# Side-chain substitutions in a minibinder against plant coatomer subunit zeta

## The starting design

The starting design is a 63-residue minibinder of four helices, modelled against coatomer subunit zeta from green plants (Viridiplantae). Coatomer forms the coat of COPI transport vesicles. All structures and outcomes described here are computed rather than measured, and real binding may differ.

Target sequence: MTEIVDPTIPVVKNMLLLDAEGKRVAVKYFTTDMTSVAAQANYEKNVFAKTARTNARGEAEITMFDDVVVVYKFLGDLMFYVTGDQDENEVVLYSVLQGFYESINLLLRNAVEKKTVLENLDLVLLAMDEIVDGGLILETDAGVVASRVTMRQDGDDSPMGADSANNPGLVTLSQAFGSIKDQVARSLLK

Starting binder sequence: SESEEEIIARYAYELLIEYRDDPEVRKHLREQQKKGKPLTEEMVKEELKNNPEFRKLILKLLQ

The predicted pose of the binder on its target:
């Protein structure tokens, strides 16, 4: 039961962080039909209008309209949205949504509100990039996302750095890095 | 103690993250995600075991 999927269709169409009035705080769009400011503004207005009356503060919610599925959650004065095509696996989209709000919650030390997000917008945008890149899901574990963001912010992006005591497979083999590469190659050629 | 299979999967996983802009990497990850299989070390381990085209991709990235 394996289907051939068109690799040019993004899994995630957009990620939005809107305020309680539906105004954008941080957004990422990944489809070519959403490159204009007018198209984005219309989408943001429409998704807000369809979701603002629901109480998505406890559990994440799902809605479908036009040709999209949207999973969303409200936290404080912010509204988190992840959009996929109507045929997308909603469980995958929920995982992205969960990674989205949880990673920001970790990075902002549980002070997730519009003011704090705007004061730390670089961290928020970096977190969004670590979760989804060009519509492709990279990581949904909030701890991993937050760790990668802090590594990039510090300018020390070497997980094989000599100072890392918690990288046993790579750090302990730093002098034998070519050995791991050779081990991988030998294993794959069997 | 981590098995050889797990070490190889972790290394391949890190290669995919590093080469995430490569068109063939993006194509493979996209295909797996459409099947509900997000990028994880477990997905990579399973693909290394079962998918000759994926093994070929990883070999290409090693060069």
């Amino acid at each position: 039961m394996t289907e051939i999927v068109d690799p040019t269709i993004p899994v995630v169409k957009n990620m939005l962080l809107l305020d309680a009035e539906g105004k954008r705080v941080a957004v990422k769009y990944f489809t070519t039909d959403m490159t204009s400011v007018a198209a984005q503004a219309n989408y943001e207005k429409n998704v807000f209008a369809k979701t603002a009356r629901t109480n998505a503060r406890g559990e994440a919610e799902i809605t479908m309209f036009d040709d999209v599925v949207v999973v969303y959650k409200f936290l404080g004065d912010l509204m988190f949205y992840v959009t996929g095509d109507q045929d997308e696996n909603e469980v995958v989209l929920y995982s992205v949504l969960q990674g989205f709000y949880e990673s920001i919650n970790l990075l902002l030390r549980n002070a997730v509100e519009k003011k704090t997000v705007l004061e730390n917008l670089d961290l928020v945008l970096l977190a969004m990039d670590e979760i989804v890149d060009g519509g492709l899901i990279l990581e949904t574990d909030a701890g991993v996302v937050a760790s990668r963001v802090t590594m990039r912010q510090d300018g020390d992006d070497s997980p094989m750095g000599a100072d890392s005591a918690n990288n046993p497979g790579l750090v302990t083999l730093s002098q034998a890095f070519g050995s791991i590469k050779d081990q991988v190659a030998r294993s794959l050629l069997k | 103690s981590e098995s050889e299979e797990e070490i190889i999967a972790r290394y391949a996983y890190e290669l995919l993250i590093e080469y995430r802009d490569d068109p063939e990497v993006r194509k493979h990850l996209r295909e797996q995600q459409k099947k509900g299989k997000p990028l994880t070390e477990e997905m990579v381990k399973e693909e290394l075991k079962n998918n000759p085209e994926f093994r070929k991709l990883i070999l290409k990235l090693l060069q």

The binder spans two regions of the target. Its first and fourth helices meet a largely hydrophobic helical stretch from Ile180 to Leu189, using Ile8, Tyr11, Ile58, Leu59 and Leu62 among other residues. Its second helix and the preceding loop lie along a target loop running from Asp133 to Glu139. Here the binder's Arg20 pairs with Asp133, Leu29 rests against Leu136, and Arg26 and Gln33 form hydrogen bonds to the target backbone.

Each variant is made from, and compared with, the best design at that point, called the working design. Substitutions always refer to the binder.

## Q33H

The predicted effect of Q33H, in the second helix, is negative, and the substitution is not kept. Gln33 lies against the target's Ile137 and forms a hydrogen bond to its backbone. With histidine, the binder cannot be placed reliably, so the new contacts are unknown. A rigid, bulkier imidazole ring may be unable to meet the backbone as an amide does.

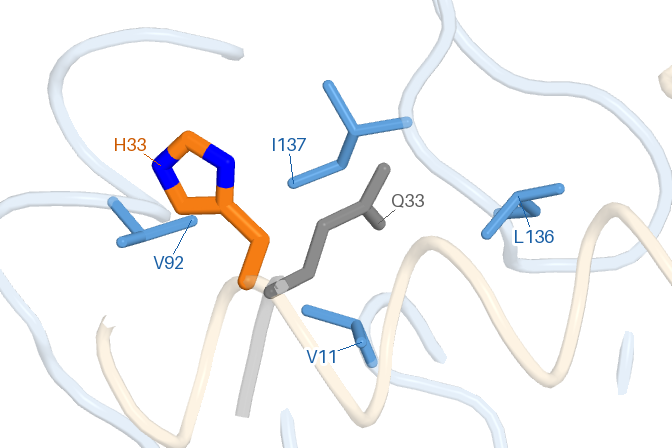
Q33H, laid onto the earlier design's pose, with the old side chain in gray, the new one in orange and the target's Val11, Val92, Leu136 and Ile137 in blue. Dashes in these pictures mark polar contacts in a single prediction; the text counts only contacts that most of the models share.

## R20H

R20H, in the loop after the first helix, is predicted to diminish binding and is set aside. Arg20 forms a salt bridge with the target's Asp133 and leans on Leu138, whereas the histidine variant has no dependable modelled position. Histidine is shorter and mostly uncharged at neutral pH, which probably makes it a poor partner for this acidic surface.

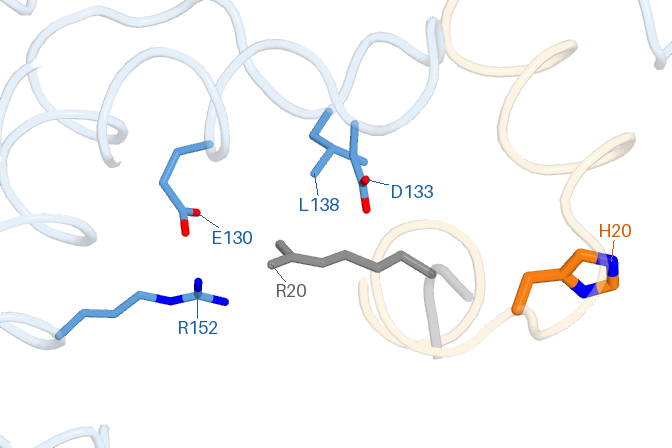
R20H, laid onto the earlier design's pose, near the target's Glu130, Asp133, Leu138 and Arg152.

## I17H

With I17H in the first helix, the design is expected to be a stronger binder. Ile17 only grazes the target's Leu138 and Arg148. His17 sits against both, and forms hydrogen bonds with the Leu138 backbone and with Arg148. Its ring offers a flat face along with polar nitrogens, which plausibly suits this mixed surface better than a hydrocarbon. The gain comes despite lost hydrogen bonds from the binder's Tyr13 to Arg148 and from its Arg26 to the Gly134 backbone. This variant becomes the working design.

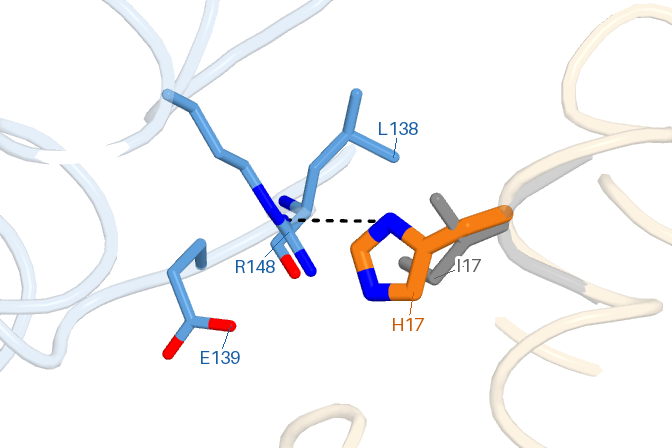
I17H beside the target's Leu138, Glu139 and Arg148.

## P38V

P38V, in the loop after the second helix, is predicted to boost binding. Pro38 has no persistent contact with the target, while Val38 nestles against the target's Val92 and Ile137. Burying more nonpolar surface is a likely reason, although removing proline may also let the loop adjust. Elsewhere, the binder's Arg20 loses its salt bridge to Asp133 and its Leu48 no longer touches Leu188. Val38 joins His17 in the working design.

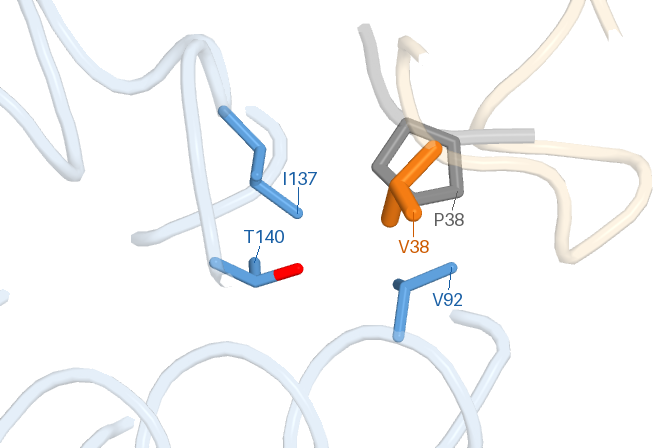
P38V with the target's Val92, Ile137 and Thr140.

## I8T

I8T, in the first helix, leaves predicted binding essentially unchanged and is not adopted. Ile8 touches the target's Val184, whereas Thr8 touches Leu188, and the binder's Arg55 gives up its own contact with Leu188. Threonine retains the branched shape and a methyl group, so it seems to redistribute the packing without improving it.

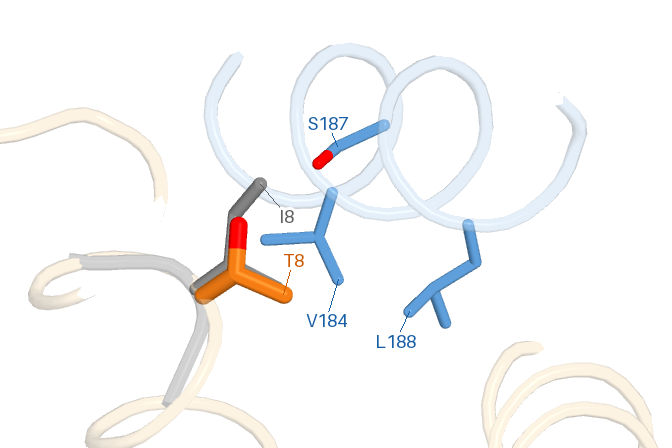
I8T next to the target's Val184, Ser187 and Leu188.

## R20V

The R20V variant is expected to be a weaker binder and is discarded. In the working design, Arg20 forms a salt bridge with the target's Glu130 and lies against Leu138, though it also sits near the positive Arg152. Valine keeps only the Leu138 contact. Relief from the like charge apparently does not repay the loss of the salt bridge.

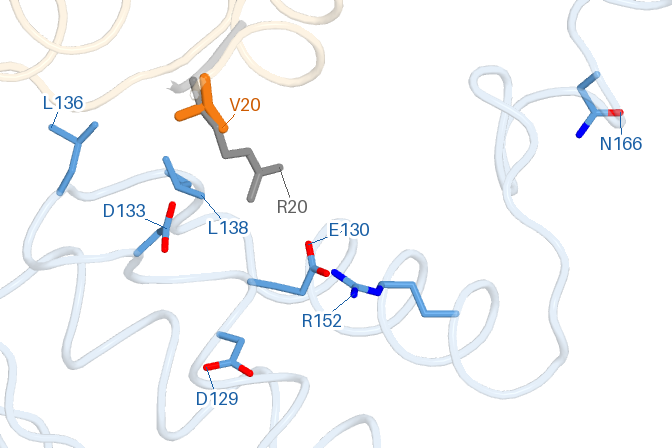
R20V among target residues including Asp129, Glu130, Asp133, Leu138 and Arg152.

## I7F, L29W and L62D

Together, I7F, L29W and L62D have a strongly negative predicted effect, and none is kept. Ile7, in the first helix, contacts the target's Ile180, and Leu29, in the second, contacts Leu136. Leu62, in the fourth, lies against Lys181, Val184 and Ala185, with a hydrogen bond from its backbone to Lys181. The variant yields no trustworthy arrangement of the complex. The larger aromatic rings may crowd their sites, and aspartate would put a charge on a mostly nonpolar patch, but the individual effects cannot be separated.

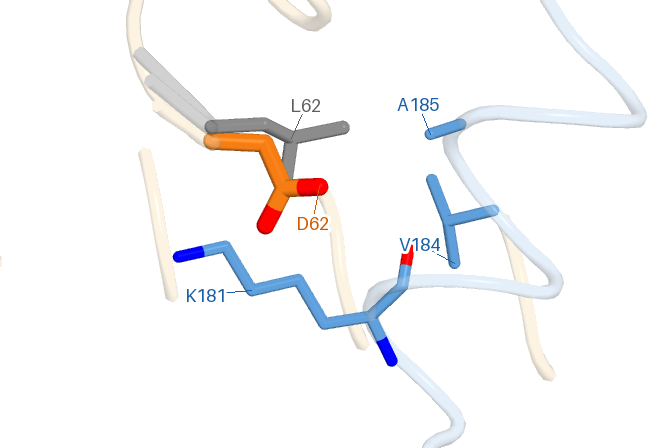
L62D, laid onto the earlier design's pose, by the target's Lys181, Val184 and Ala185.

## M43L

The predicted effect of M43L, in the third helix, is neutral, so the working design keeps methionine. Neither side chain makes lasting contact with the target, and both are hydrophobic and similar in size. The binder's Leu29 loses its contact with Leu136, with no evident overall cost.

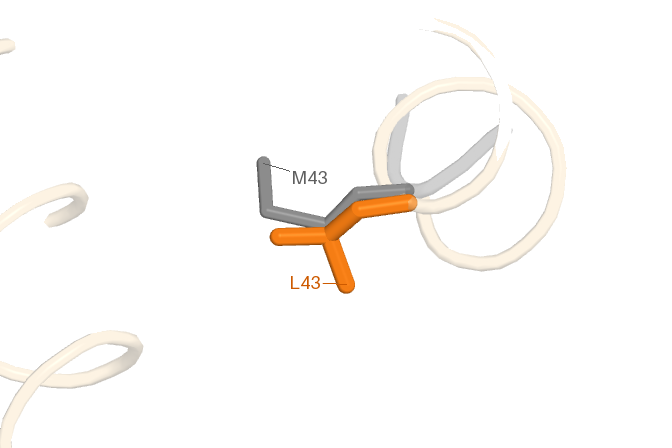
M43L, with no target residue close enough to be drawn.

## I8T, L29I and Q33N

The combination of I8T, L29I and Q33N is predicted to boost binding. Thr8 retains the contact of Ile8 with the target's Val184 and adds Leu188. Where Leu29 rests firmly on Leu136, Ile29 lightly brushes Leu136, Ile137 and Leu138. Asn33, like Gln33, touches Val11 and Ile137 and forms a hydrogen bond to the Ile137 backbone, so a shorter amide can do the same job. The binder's Val38 also trades Val92 for Glu139 and Thr140.

The smaller or reshaped side chains may let the binder settle differently along the target loop. No single substitution can take the credit, and I8T alone is neutral in the prediction. All three enter the working design.

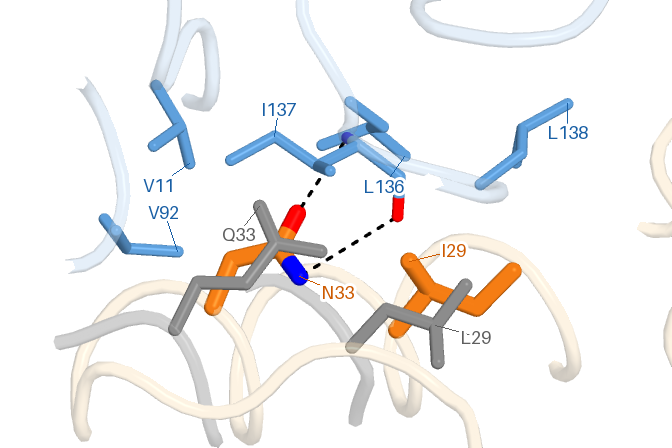
Q33N and L29I with the target's Val11, Val92, Leu136, Ile137 and Leu138.

## R26M

R26M, in the second helix, is predicted to diminish binding sharply and is not retained. Arg26 engages the target's Asp133 through both a salt bridge and a hydrogen bond to its backbone, while also lying along Leu136. Methionine preserves the Leu136 contact but has neither the charge nor the hydrogen-bond donors. This suggests that the guanidinium group supplies much of the position's value.

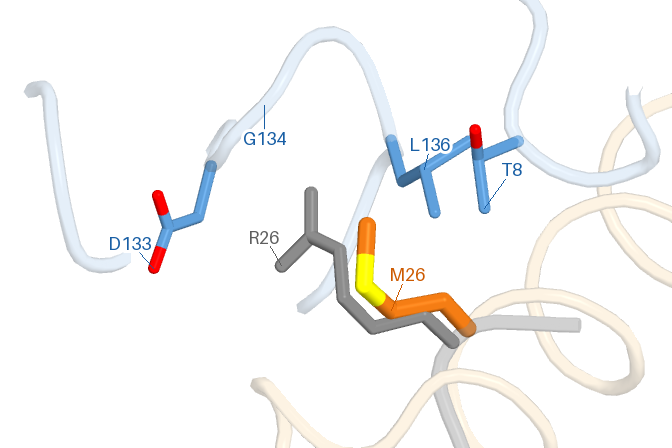
R26M near the target's Thr8, Asp133, Gly134 and Leu136.

## E18I, G36W and R55F

A variant carrying E18I, G36W and R55F is expected to be a much weaker binder and is dropped. Glu18, in the first helix, contacts the target's Pro159; Gly36, in a loop, skims Asn89 and Val92; and Arg55, in the fourth helix, lies against Leu188. After the substitutions, the binder's position becomes too uncertain to assign contacts. Tryptophan may not fit where glycine sits, or the loss of charged residues may unsettle the binder, but the cause remains unresolved.

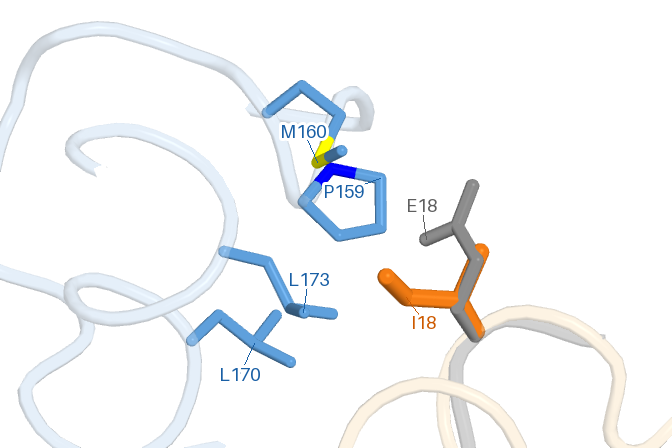
E18I, laid onto the earlier design's pose, near the target's Pro159, Met160, Leu170 and Leu173.

## L15R

L15R, in the first helix, makes little difference to predicted binding and is not carried forward. Neither leucine nor arginine holds a contact with the target, which probably explains why such a change in chemistry is tolerated. The binder's Tyr13 regains its hydrogen bond to Arg148 without a clear benefit.

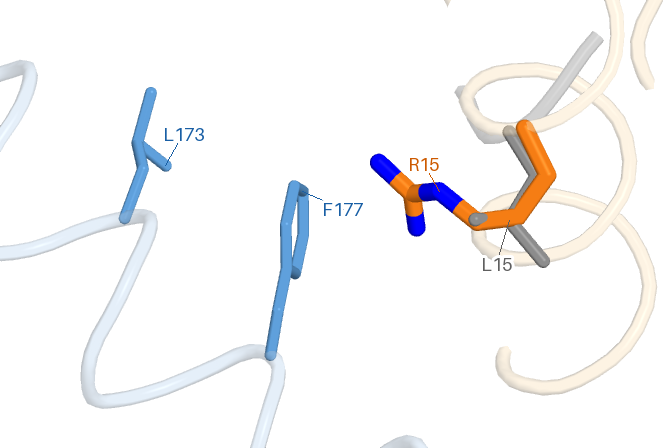
L15R with the target's Leu173 and Phe177.

## M43L

On the present working design, the predicted effect of M43L is strongly positive. Position 43 still has no sustained contact with the target, before or after. Elsewhere, the binder's Arg26 recovers its hydrogen bond to the Gly134 backbone, while its Val38 loses Thr140 and its Leu59 loses Ala185. These small shifts do not explain so large a gain.

The same substitution is neutral before Thr8, Ile29 and Asn33 are introduced, so its effect may depend on them, perhaps through packing within the binder. Leu43 is taken into the working design.

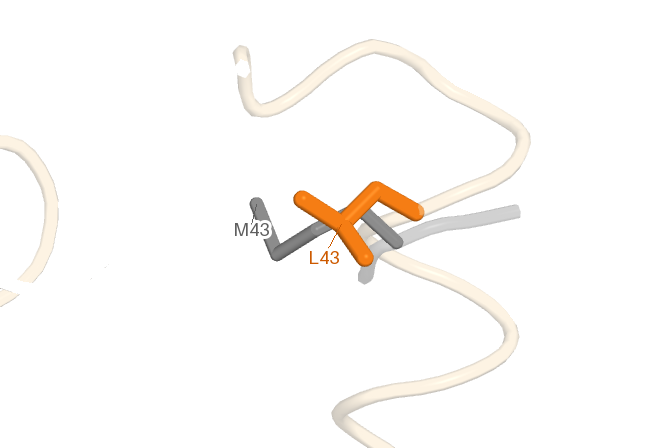
M43L, with no target residue near enough to appear.

## R20N

R20N is predicted to diminish binding greatly, and arginine stays. Arg20 now forms salt bridges with the target's Glu130 and Asp133, a hydrogen bond to the Asp129 backbone, and close contacts with Asp133 and Leu138, despite the nearby positive charges of Arg148 and Arg152. Asparagine retains only the Leu138 contact. The binder's Arg26 also loses its bond to Gly134, and new contacts from Val38 to Thr140 and from Leu48 to Leu188 fail to compensate. Histidine, valine and asparagine all lack the reach and full positive charge of arginine, which probably accounts for their shared direction of effect.

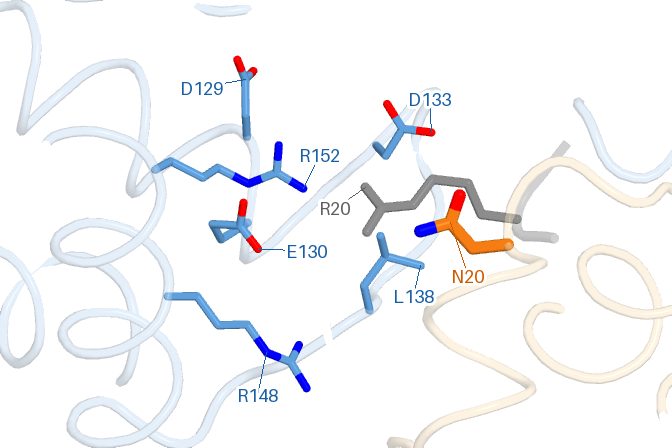
R20N with the target's Asp129, Glu130, Asp133, Leu138, Arg148 and Arg152.

## L59E

With L59E in the fourth helix, the design is expected to bind about as well as before, and the substitution is not adopted. Leu59 touches the target's Leu188 and Leu189, while Glu59 touches only Leu188. The binder's Arg20 also loses its hydrogen bond to the Asp129 backbone. Glutamate may be tolerated because its methylene groups can lie against Leu188 while its charge faces solvent.

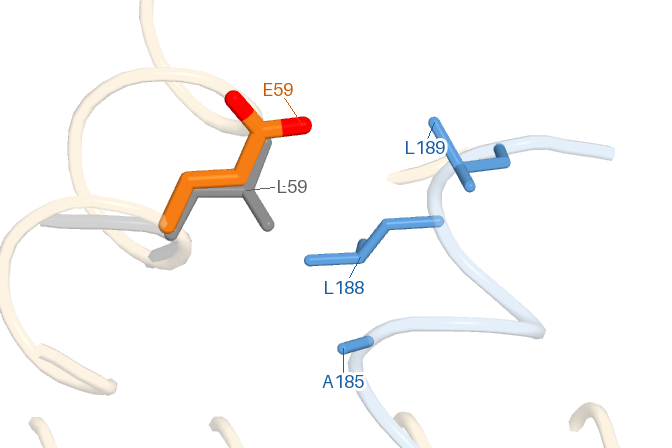
L59E beside the target's Ala185, Leu188 and Leu189.

## The final design

The best design overall carries I8T, I17H, L29I, Q33N, P38V and M43L. It is expected to be a much stronger binder than the starting design, and its interface is predicted with confidence.

Final binder sequence: SESEEEITARYAYELLHEYRDDPEVRKHIREQNKKGKVLTEELVKEELKNNPEFRKLILKLLQ

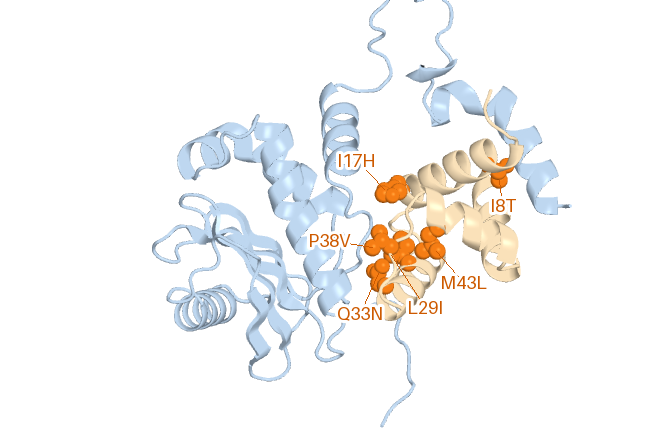
The whole final complex, with the target in pale blue, the binder in pale orange and the side chains that differ from the start as orange spheres.

## What the target wants from a binder

The predictions favor long, positively charged side chains facing the target's Glu130 and Asp133. Arginine at binder positions 20 and 26 reaches this acidic region and bonds to the neighboring backbone, and every replacement tested at either position is predicted to weaken binding.

Along the target's Leu136 to Glu139, they favor moderately sized side chains that combine packing with hydrogen bonding. Histidine suits position 17, against Leu138 and Arg148, and valine suits position 38, against Ile137. Position 33 is better served by an amide that can bond to the Ile137 backbone than by histidine.

The target's helical stretch from Ile180 to Leu189 is covered by mostly nonpolar surfaces from the binder's Ile7, Thr8, Tyr11, Ile58, Leu59 and Leu62, although positions 8 and 59 tolerate polar residues. Away from the interface, leucine is favored at position 43, but only in the later sequence context. The predictions argue against removing the charges at positions 20 and 26, and against the tested combinations that bring in bulky aromatics, though the aromatics themselves cannot be singled out as the cause.